# Exploring a minibinder for the UPF0235 protein Tph_c12870

The target is Tph_c12870, a UPF0235 family protein from Bacillota; the sequence shown may be one domain of it.

Target sequence: MSWLSSYGCGVRIQVKVQPRASCNEVVGITEEYLRIRLTAPPVDGKANKQLVKFLGQLFRCGAGKVRILHGTSGRCKLVEIDGISEDDARRLVKNCFRTEV

The binder is a helical minibinder of 68 residues.

Starting binder sequence: PSYEEMAEIYYYLYKKYIDNFGYKSGKPIPDEIKELAYDIFEERYGEEADDYAMEIFFDTFIETLKNQ

Here is the predicted structure of the unmutated complex.
């Protein structure tokens, strides 16, 4: 399964979360997952709330456009983001890994 | 998860932490070591590694490292 796919007027992203990290950040892309570190603990929906906010900021679309469709418990989550193309989403994520000298 | 299984995971992670990142009292555990701990726990326990089980495992791991 690909970490990113088109859906309607938006995209779906397979995310794997590391809770209790030192900072919120995009760690990398595997074939199946966008790996994200979050400072929140995994319980009581805290990491989920932080993920939604973080992705809204990352994709410059606001948290209201971000929904966790599946995997609200556990580290692996399917997320839907409205109003962004697959190409733009891929570009924004890959810009997190660009090394500028 | 049995104590023996957790001890094996702890020993591997402790060696990895010391060998690769150096252990120093009072320093935060590197995120890479935390990630490895979650990955190993999830691999071994699958769907039984729910949010509360992960929290307990991680707290036990951290407490064990602090006692070194």

The target's site combines strand residues Lys16, Gln18, Arg37 and Cys76 with loops that contribute Pro19 to Ser22, Tyr33, Pro41 to Asp44, and Thr72 to Arg75. The binder faces it with helices 2 and 3.

All structures and binding outcomes here are computational estimates, and none has been measured. Each mutant is made from, and compared with, the best design so far, called the incumbent.

## 1. Y17E

Would Y17E, in helix 1, make the binder better?

Prediction: Probably, yes, and by a large margin.

Neither Tyr17 nor its replacement Glu17 makes steady contact with the target, and the binder's Asp31 even loses a backbone hydrogen bond to target Gln18. The contacts do not explain the gain. Added negative charge may suit this arginine-rich site, or the substitution may affect the binder's own fold. This mutant becomes the incumbent.

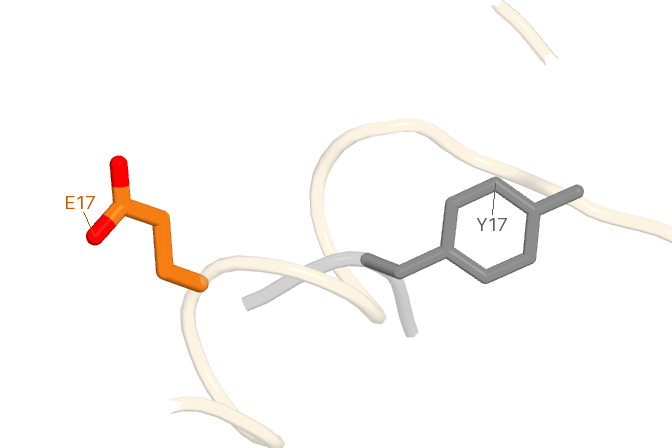
Y17E, with the old binder laid onto the new pose and no target residue near enough to draw; close-ups show the old side chain in gray, the new in orange and target residues in blue. The close-ups each come from a single predicted structure, whose polar contacts are dashed; the text counts only contacts that most of the models share.

## 2. F58Y

Is F58Y, in helix 3, worth making?

Prediction: Not for binding; no change is expected.

The binder's Phe58 rests against target Arg20, and Tyr58 does the same. Either aromatic ring can lie along an arginine side chain, and the added hydroxyl finds no new partner on the target. The incumbent stays.

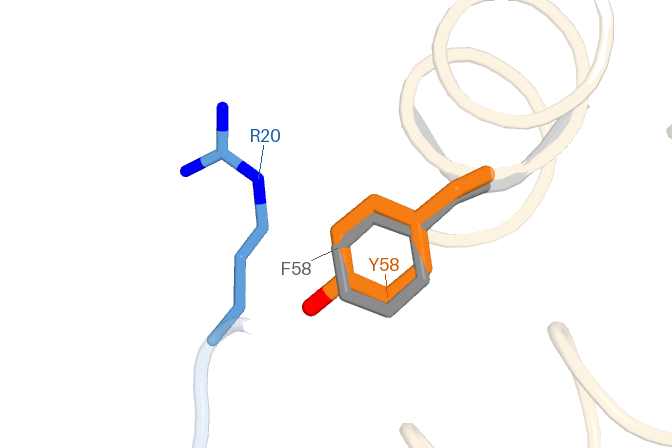
F58Y beside target Arg20.

## 3. K34V

Does K34V, in helix 2, strengthen binding to the target?

Prediction: Yes, modelled binding strengthens.

The binder's Lys34 hydrogen-bonds to the backbone of target Arg20, whereas Val34 packs against that residue. Elsewhere, binder Asp51 gains a hydrogen bond to target Ser73. A compact nonpolar group plausibly suits this spot better than a long, flexible, positive one next to an arginine. K34V joins Y17E in the incumbent.

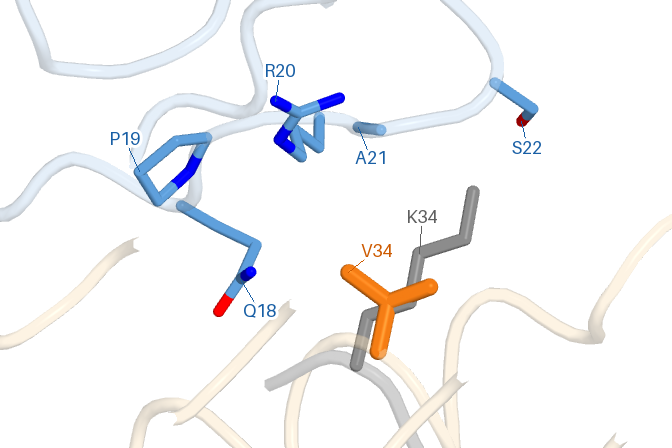
K34V beside target Gln18, Pro19, Arg20, Ala21 and Ser22.

## 4. D51E

Is binding stronger or weaker with D51E, in helix 3?

Prediction: Neither; it is expected to be about equal.

The binder's Asp51 sits against target Pro42, Val43 and Ser73, and hydrogen-bonds to Ser73 and the Gly74 backbone. The longer Glu51 keeps only the Val43 contact. Meanwhile, binder Tyr38 gains a hydrogen bond to target Arg20 and packing with Pro42, and binder Glu47 forms a salt bridge with target Lys16. These gains may offset the losses. Asp51 is retained.

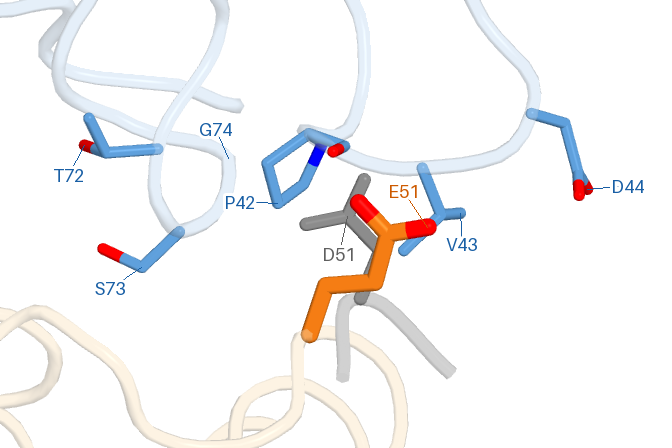
D51E near target Pro42, Val43, Asp44, Thr72, Ser73 and Gly74.

## 5. E35L and E42Y

Where does the mutant with E35L and E42Y, both in helix 2, land relative to the incumbent?

Prediction: Far below it.

In the incumbent, Glu35 lies against target Gln18 and forms a salt bridge with Arg37, while Glu42 pairs with target Lys16 and Arg75. The mutant cannot be placed on the target with confidence, so its contacts are unknown. Removing acids that face basic residues is a likely cause, although the blame cannot be divided between the substitutions. Both are discarded.

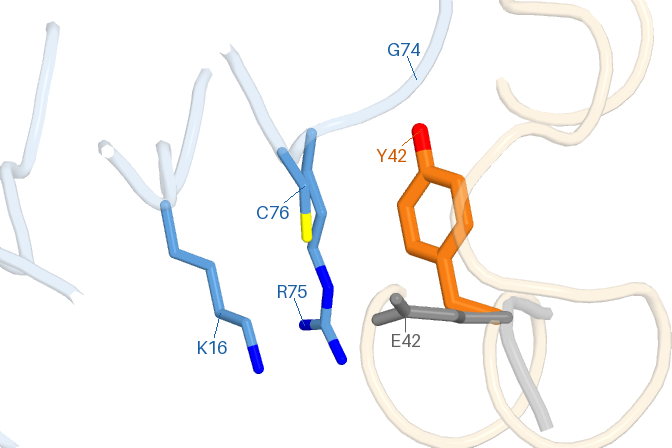
E42Y near target Lys16, Gly74, Arg75 and Cys76.

## 6. E55L

Does E55L, in helix 3, improve complementarity at the interface?

Prediction: No, computed binding worsens sharply.

The binder's Glu55 forms a salt bridge with target Arg20 and packs against Arg20, Pro42 and Val43. Leucine could in principle supply nonpolar contact, but it cannot pair with a charge, and no reliable complex emerges. The carboxylate appears to matter more than extra hydrophobic surface. Glu55 stays.

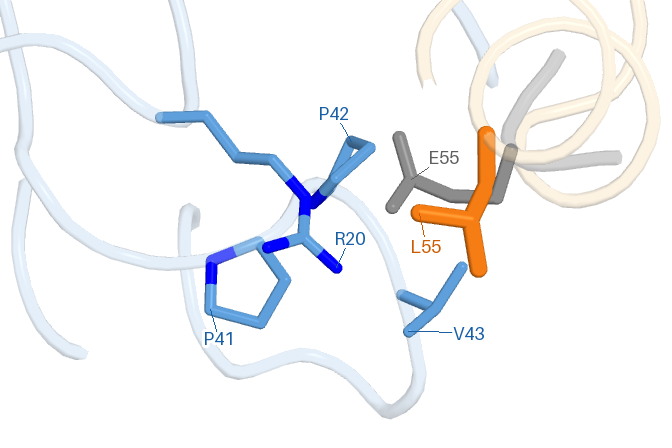
E55L near target Arg20, Pro41, Pro42 and Val43.

## 7. E47K and F58Y

Would E47K, in the loop between helices 2 and 3, together with F58Y, make the binder better?

Prediction: Probably, yes.

The binder's Glu47 only grazes target Tyr33, Gly74, Arg75 and Cys76. Lys47 ends up near target Lys16, a like-charge pairing that would normally be unfavorable. Tyr58 keeps the Arg20 packing of Phe58, and binder Tyr38 loses its contact with target Arg75. None of this accounts for the improvement.

F58Y alone was neutral, which hints at a role for E47K, but that comparison predates K34V and E47K is not tested alone. Both substitutions enter the incumbent.

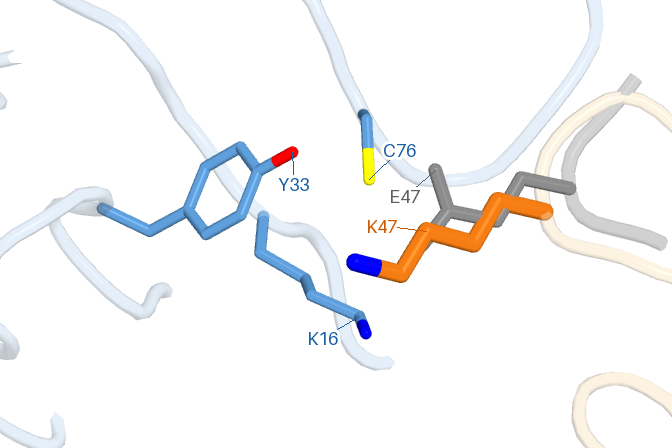
E47K near target Lys16, Tyr33 and Cys76.

## 8. E43K

Is there anything to gain from E43K, in helix 2?

Prediction: Not in binding, which is expected to hold level.

Neither Glu43 nor Lys43 of the binder engages the target steadily. Elsewhere, binder Tyr38 regains contact with target Arg75, while binder Asp31 comes close to the like charge of target Glu25. The charge reversal is probably tolerated because this position has no partner across the interface. The incumbent is unchanged.

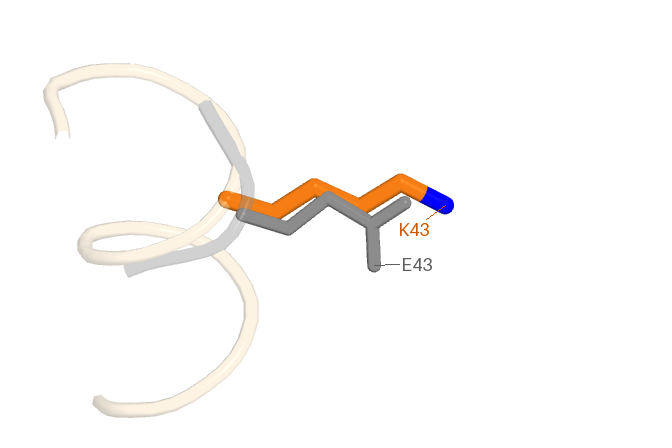
E43K, with no target residue close enough to be drawn.

## 9. Y38L and Y52F

Do Y38L in helix 2 and Y52F in helix 3 together strengthen binding?

Prediction: No, modelled binding becomes much weaker.

The binder's Tyr38 packs against target Pro19 and Arg20; Leu38 keeps Pro19 but trades Arg20 for Arg75. Binder Tyr52 rests on target Val43, which Phe52 hardly reaches. Binder Glu35 also loses its salt bridge with target Arg37. Binder Asp31 gains contact with Arg37 and a backbone hydrogen bond to Gln18, but approaches the target's acidic Glu25.

The smaller side chains may let the binder settle into a poorer fit, though neither substitution can be singled out. Both tyrosines stay.

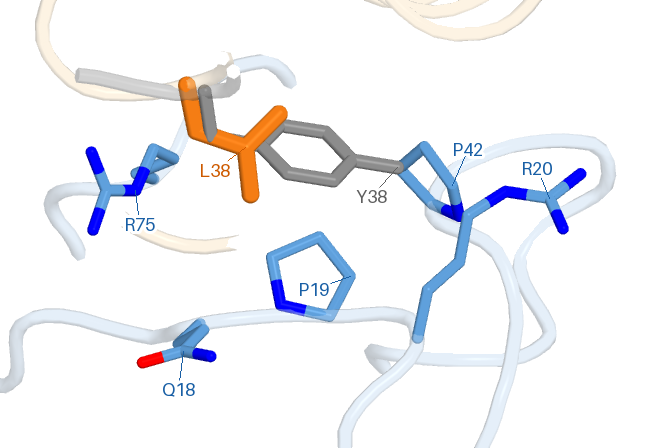
Y38L near target Gln18, Pro19, Arg20, Pro42 and Arg75.

## 10. V34H

Which word fits binding with V34H, in helix 2: stronger or weaker?

Prediction: Weaker, by a wide computed margin.

The binder's Val34 packs against target Arg20, but His34 merely brushes it. Binder Tyr38 also loses Arg20 and contacts Arg75 instead, while binder Lys47 gains contact with target Cys76. The larger, more polar ring seems to disrupt the fit around Arg20. Val34 is kept.

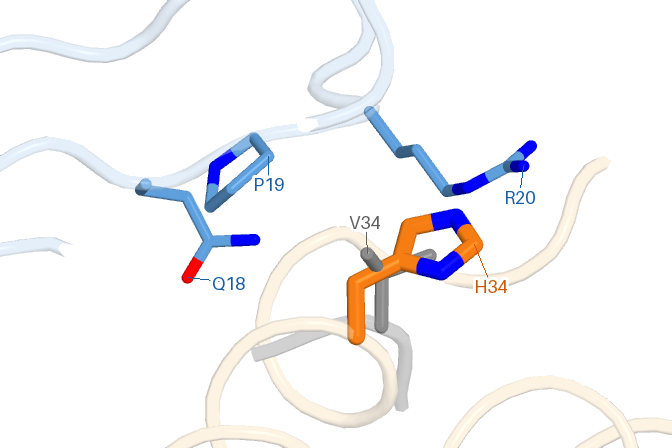
V34H beside target Gln18, Pro19 and Arg20.

## 11. D31F

Where does D31F, in helix 2, place the binder relative to the incumbent?

Prediction: Far below it.

The binder's Asp31 hydrogen-bonds to both the side chain and the backbone of target Ser22. With Phe31, the modelled binding arrangement becomes uncertain. A phenyl ring cannot replace those bonds and is much bulkier, so lost polar pairing, crowding or both could be responsible. Asp31 remains.

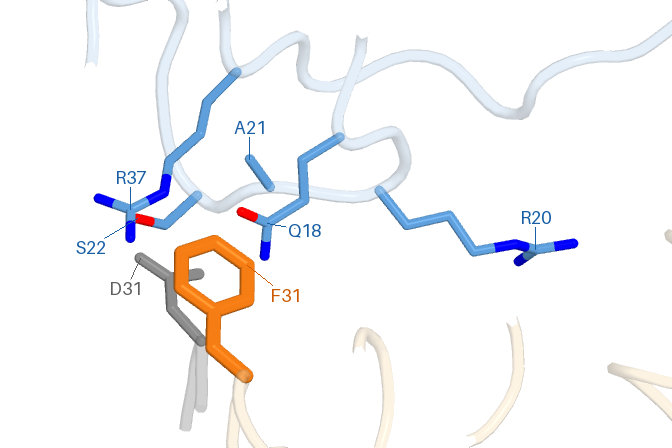
D31F near target Gln18, Arg20, Ala21, Ser22 and Arg37.

## 12. V34A

Does V34A, in helix 2, improve the fit to the target?

Prediction: No, binding is expected to worsen.

Where the binder's Val34 packs against target Arg20, Ala34 makes only glancing contact with Gln18 and Arg20. Binder Tyr38 again loses Arg20. Binder Asp31 gains packing and a salt bridge with target Arg37, but also nears target Glu25.

Alanine is probably too small to fill the space. Taken with lysine and histidine, it suggests that position 34 suits a nonpolar side chain of about valine's size. The incumbent stands.

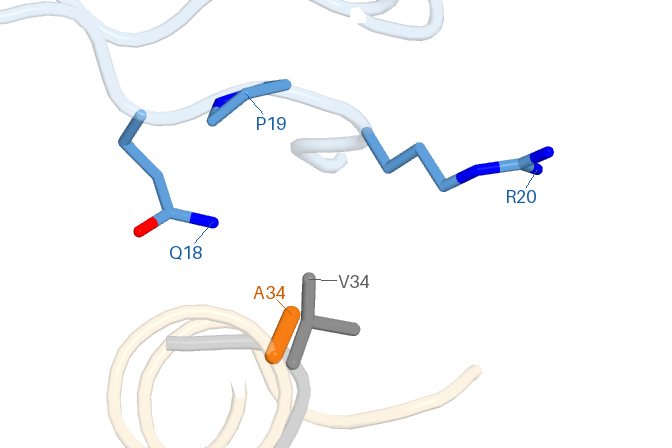
V34A beside target Gln18, Pro19 and Arg20.

## 13. E43K and T60S

Would E43K in helix 2, combined with T60S in helix 3, make the binder better?

Prediction: Probably not; it looks unchanged.

Neither binder position has a steady target contact before or after, and binder Tyr38 picks up target Arg75, as it does with E43K alone. Since that single mutant is also neutral, trimming Thr60 to serine appears to add little. Neither substitution is carried forward.

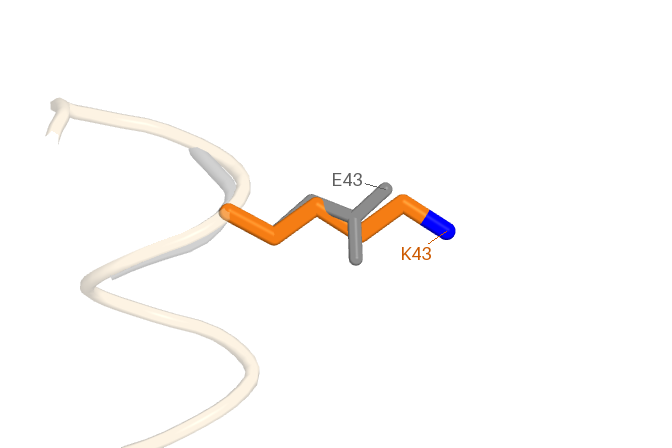
E43K in the mutant that also carries T60S, with no target residue near enough to draw.

## 14. E42P

Is E42P, in helix 2, worth making?

Prediction: Probably not; binding is predicted to fall steeply.

The binder's Glu42 forms salt bridges with target Lys16 and Arg75, and the Pro42 mutant has no dependable placement on the target. Proline removes the charge and also lacks the backbone NH that helical hydrogen bonding needs. The result agrees with the mutant carrying E42Y in suggesting a need for this acid, but helix distortion could also explain it. Glu42 is retained.

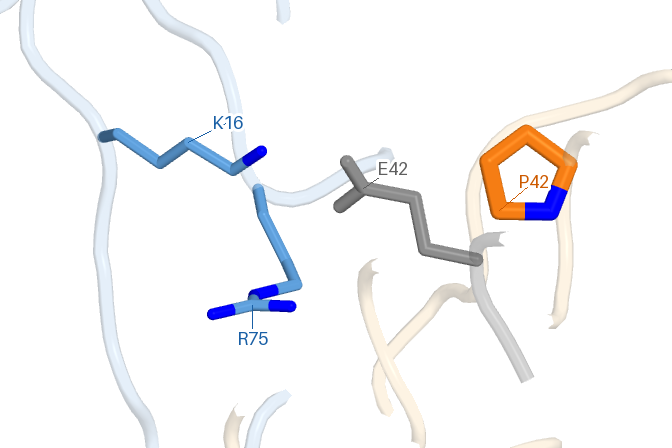
E42P laid onto the earlier design's pose, near target Lys16 and Arg75.

## 15. A49T

Does A49T, in the loop before helix 3, strengthen binding?

Prediction: No, computed binding stays about the same.

The binder's Ala49 lightly touches target Ser73, and Thr49 skims Ser73 and Gly74. The added hydroxyl and methyl groups make no firm contact, as might be expected at the rim of the interface. The incumbent keeps Ala49.

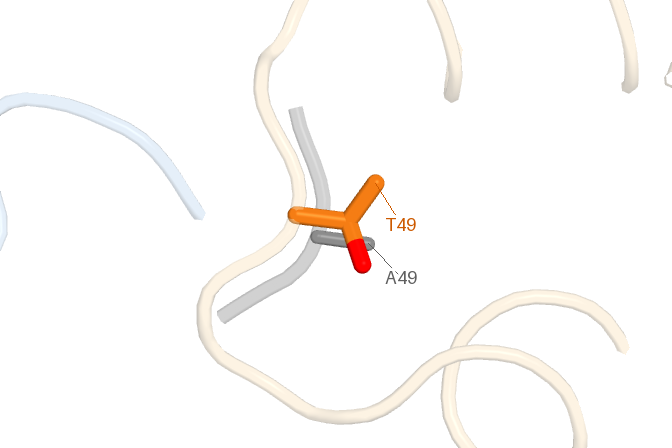
A49T, with no target residue close enough to be drawn.

## 16. E55Y

Is binding stronger or weaker with E55Y, in helix 3?

Prediction: Much weaker, as modelled.

The binder's Glu55 pairs with target Arg20 and lies against Pro42 and Val43. With Tyr55, no trustworthy complex is found. Leucine and tyrosine differ in shape and polarity yet fare alike, which points to their shared lack of negative charge. The substitution is dropped.

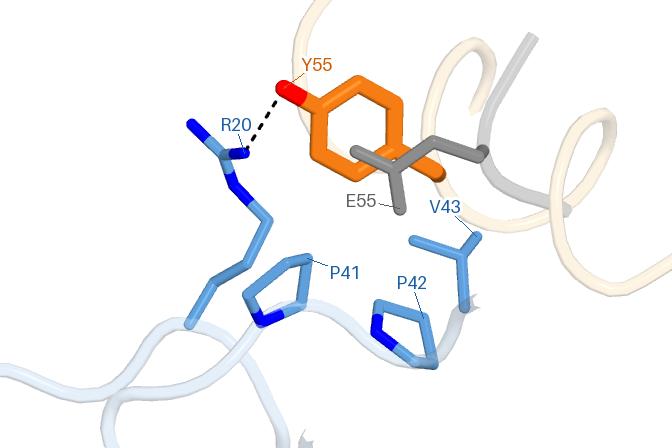
E55Y near target Arg20, Pro41, Pro42 and Val43.

## The best design

The best design carries Y17E, K34V, E47K and F58Y. It is predicted to bind far better than the starting design, and its interface is modelled with confidence.

Final binder sequence: PSYEEMAEIYYYLYKKEIDNFGYKSGKPIPDEIVELAYDIFEERYGKEADDYAMEIFYDTFIETLKNQ

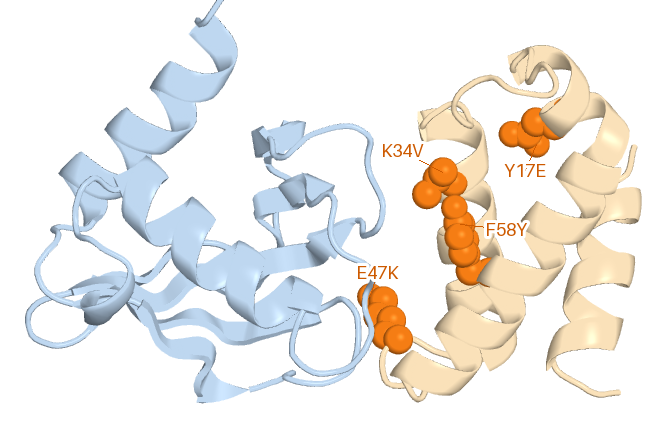
The final complex, with the target in pale blue, the binder in pale orange and the side chains that differ from the start as orange spheres.

## What this target wants from a binder

The predictions favor acidic side chains facing the target's basic residues: binder Glu55 with Arg20, Glu42 with Lys16 and Arg75, and Glu35 with Arg37. The evidence is clearest for Glu55, since Glu35 changes only in a pair and Glu42 only in a pair or to proline. Binder Asp39 also pairs with Arg75 but is untested. At position 31, the predictions favor a small hydrogen-bond acceptor, aspartate, for target Ser22.

They also favor close packing around target Arg20, from valine at binder position 34, tyrosine at 38 and either phenylalanine or tyrosine at 58. Along helix 3, Tyr52 covers target Val43, the untested Met54 meets Pro42 and Arg75, and position 51 accepts either acid. Glu17, and Lys47 together with Tyr58, bring predicted gains that the contacts leave unexplained, while binder positions 43, 49 and 60 tolerate the substitutions tried.

The predictions argue against replacing the interface acids with hydrophobic or aromatic residues, putting proline at position 42, using lysine, histidine or alanine at position 34, and changing Tyr38 and Tyr52 together to leucine and phenylalanine.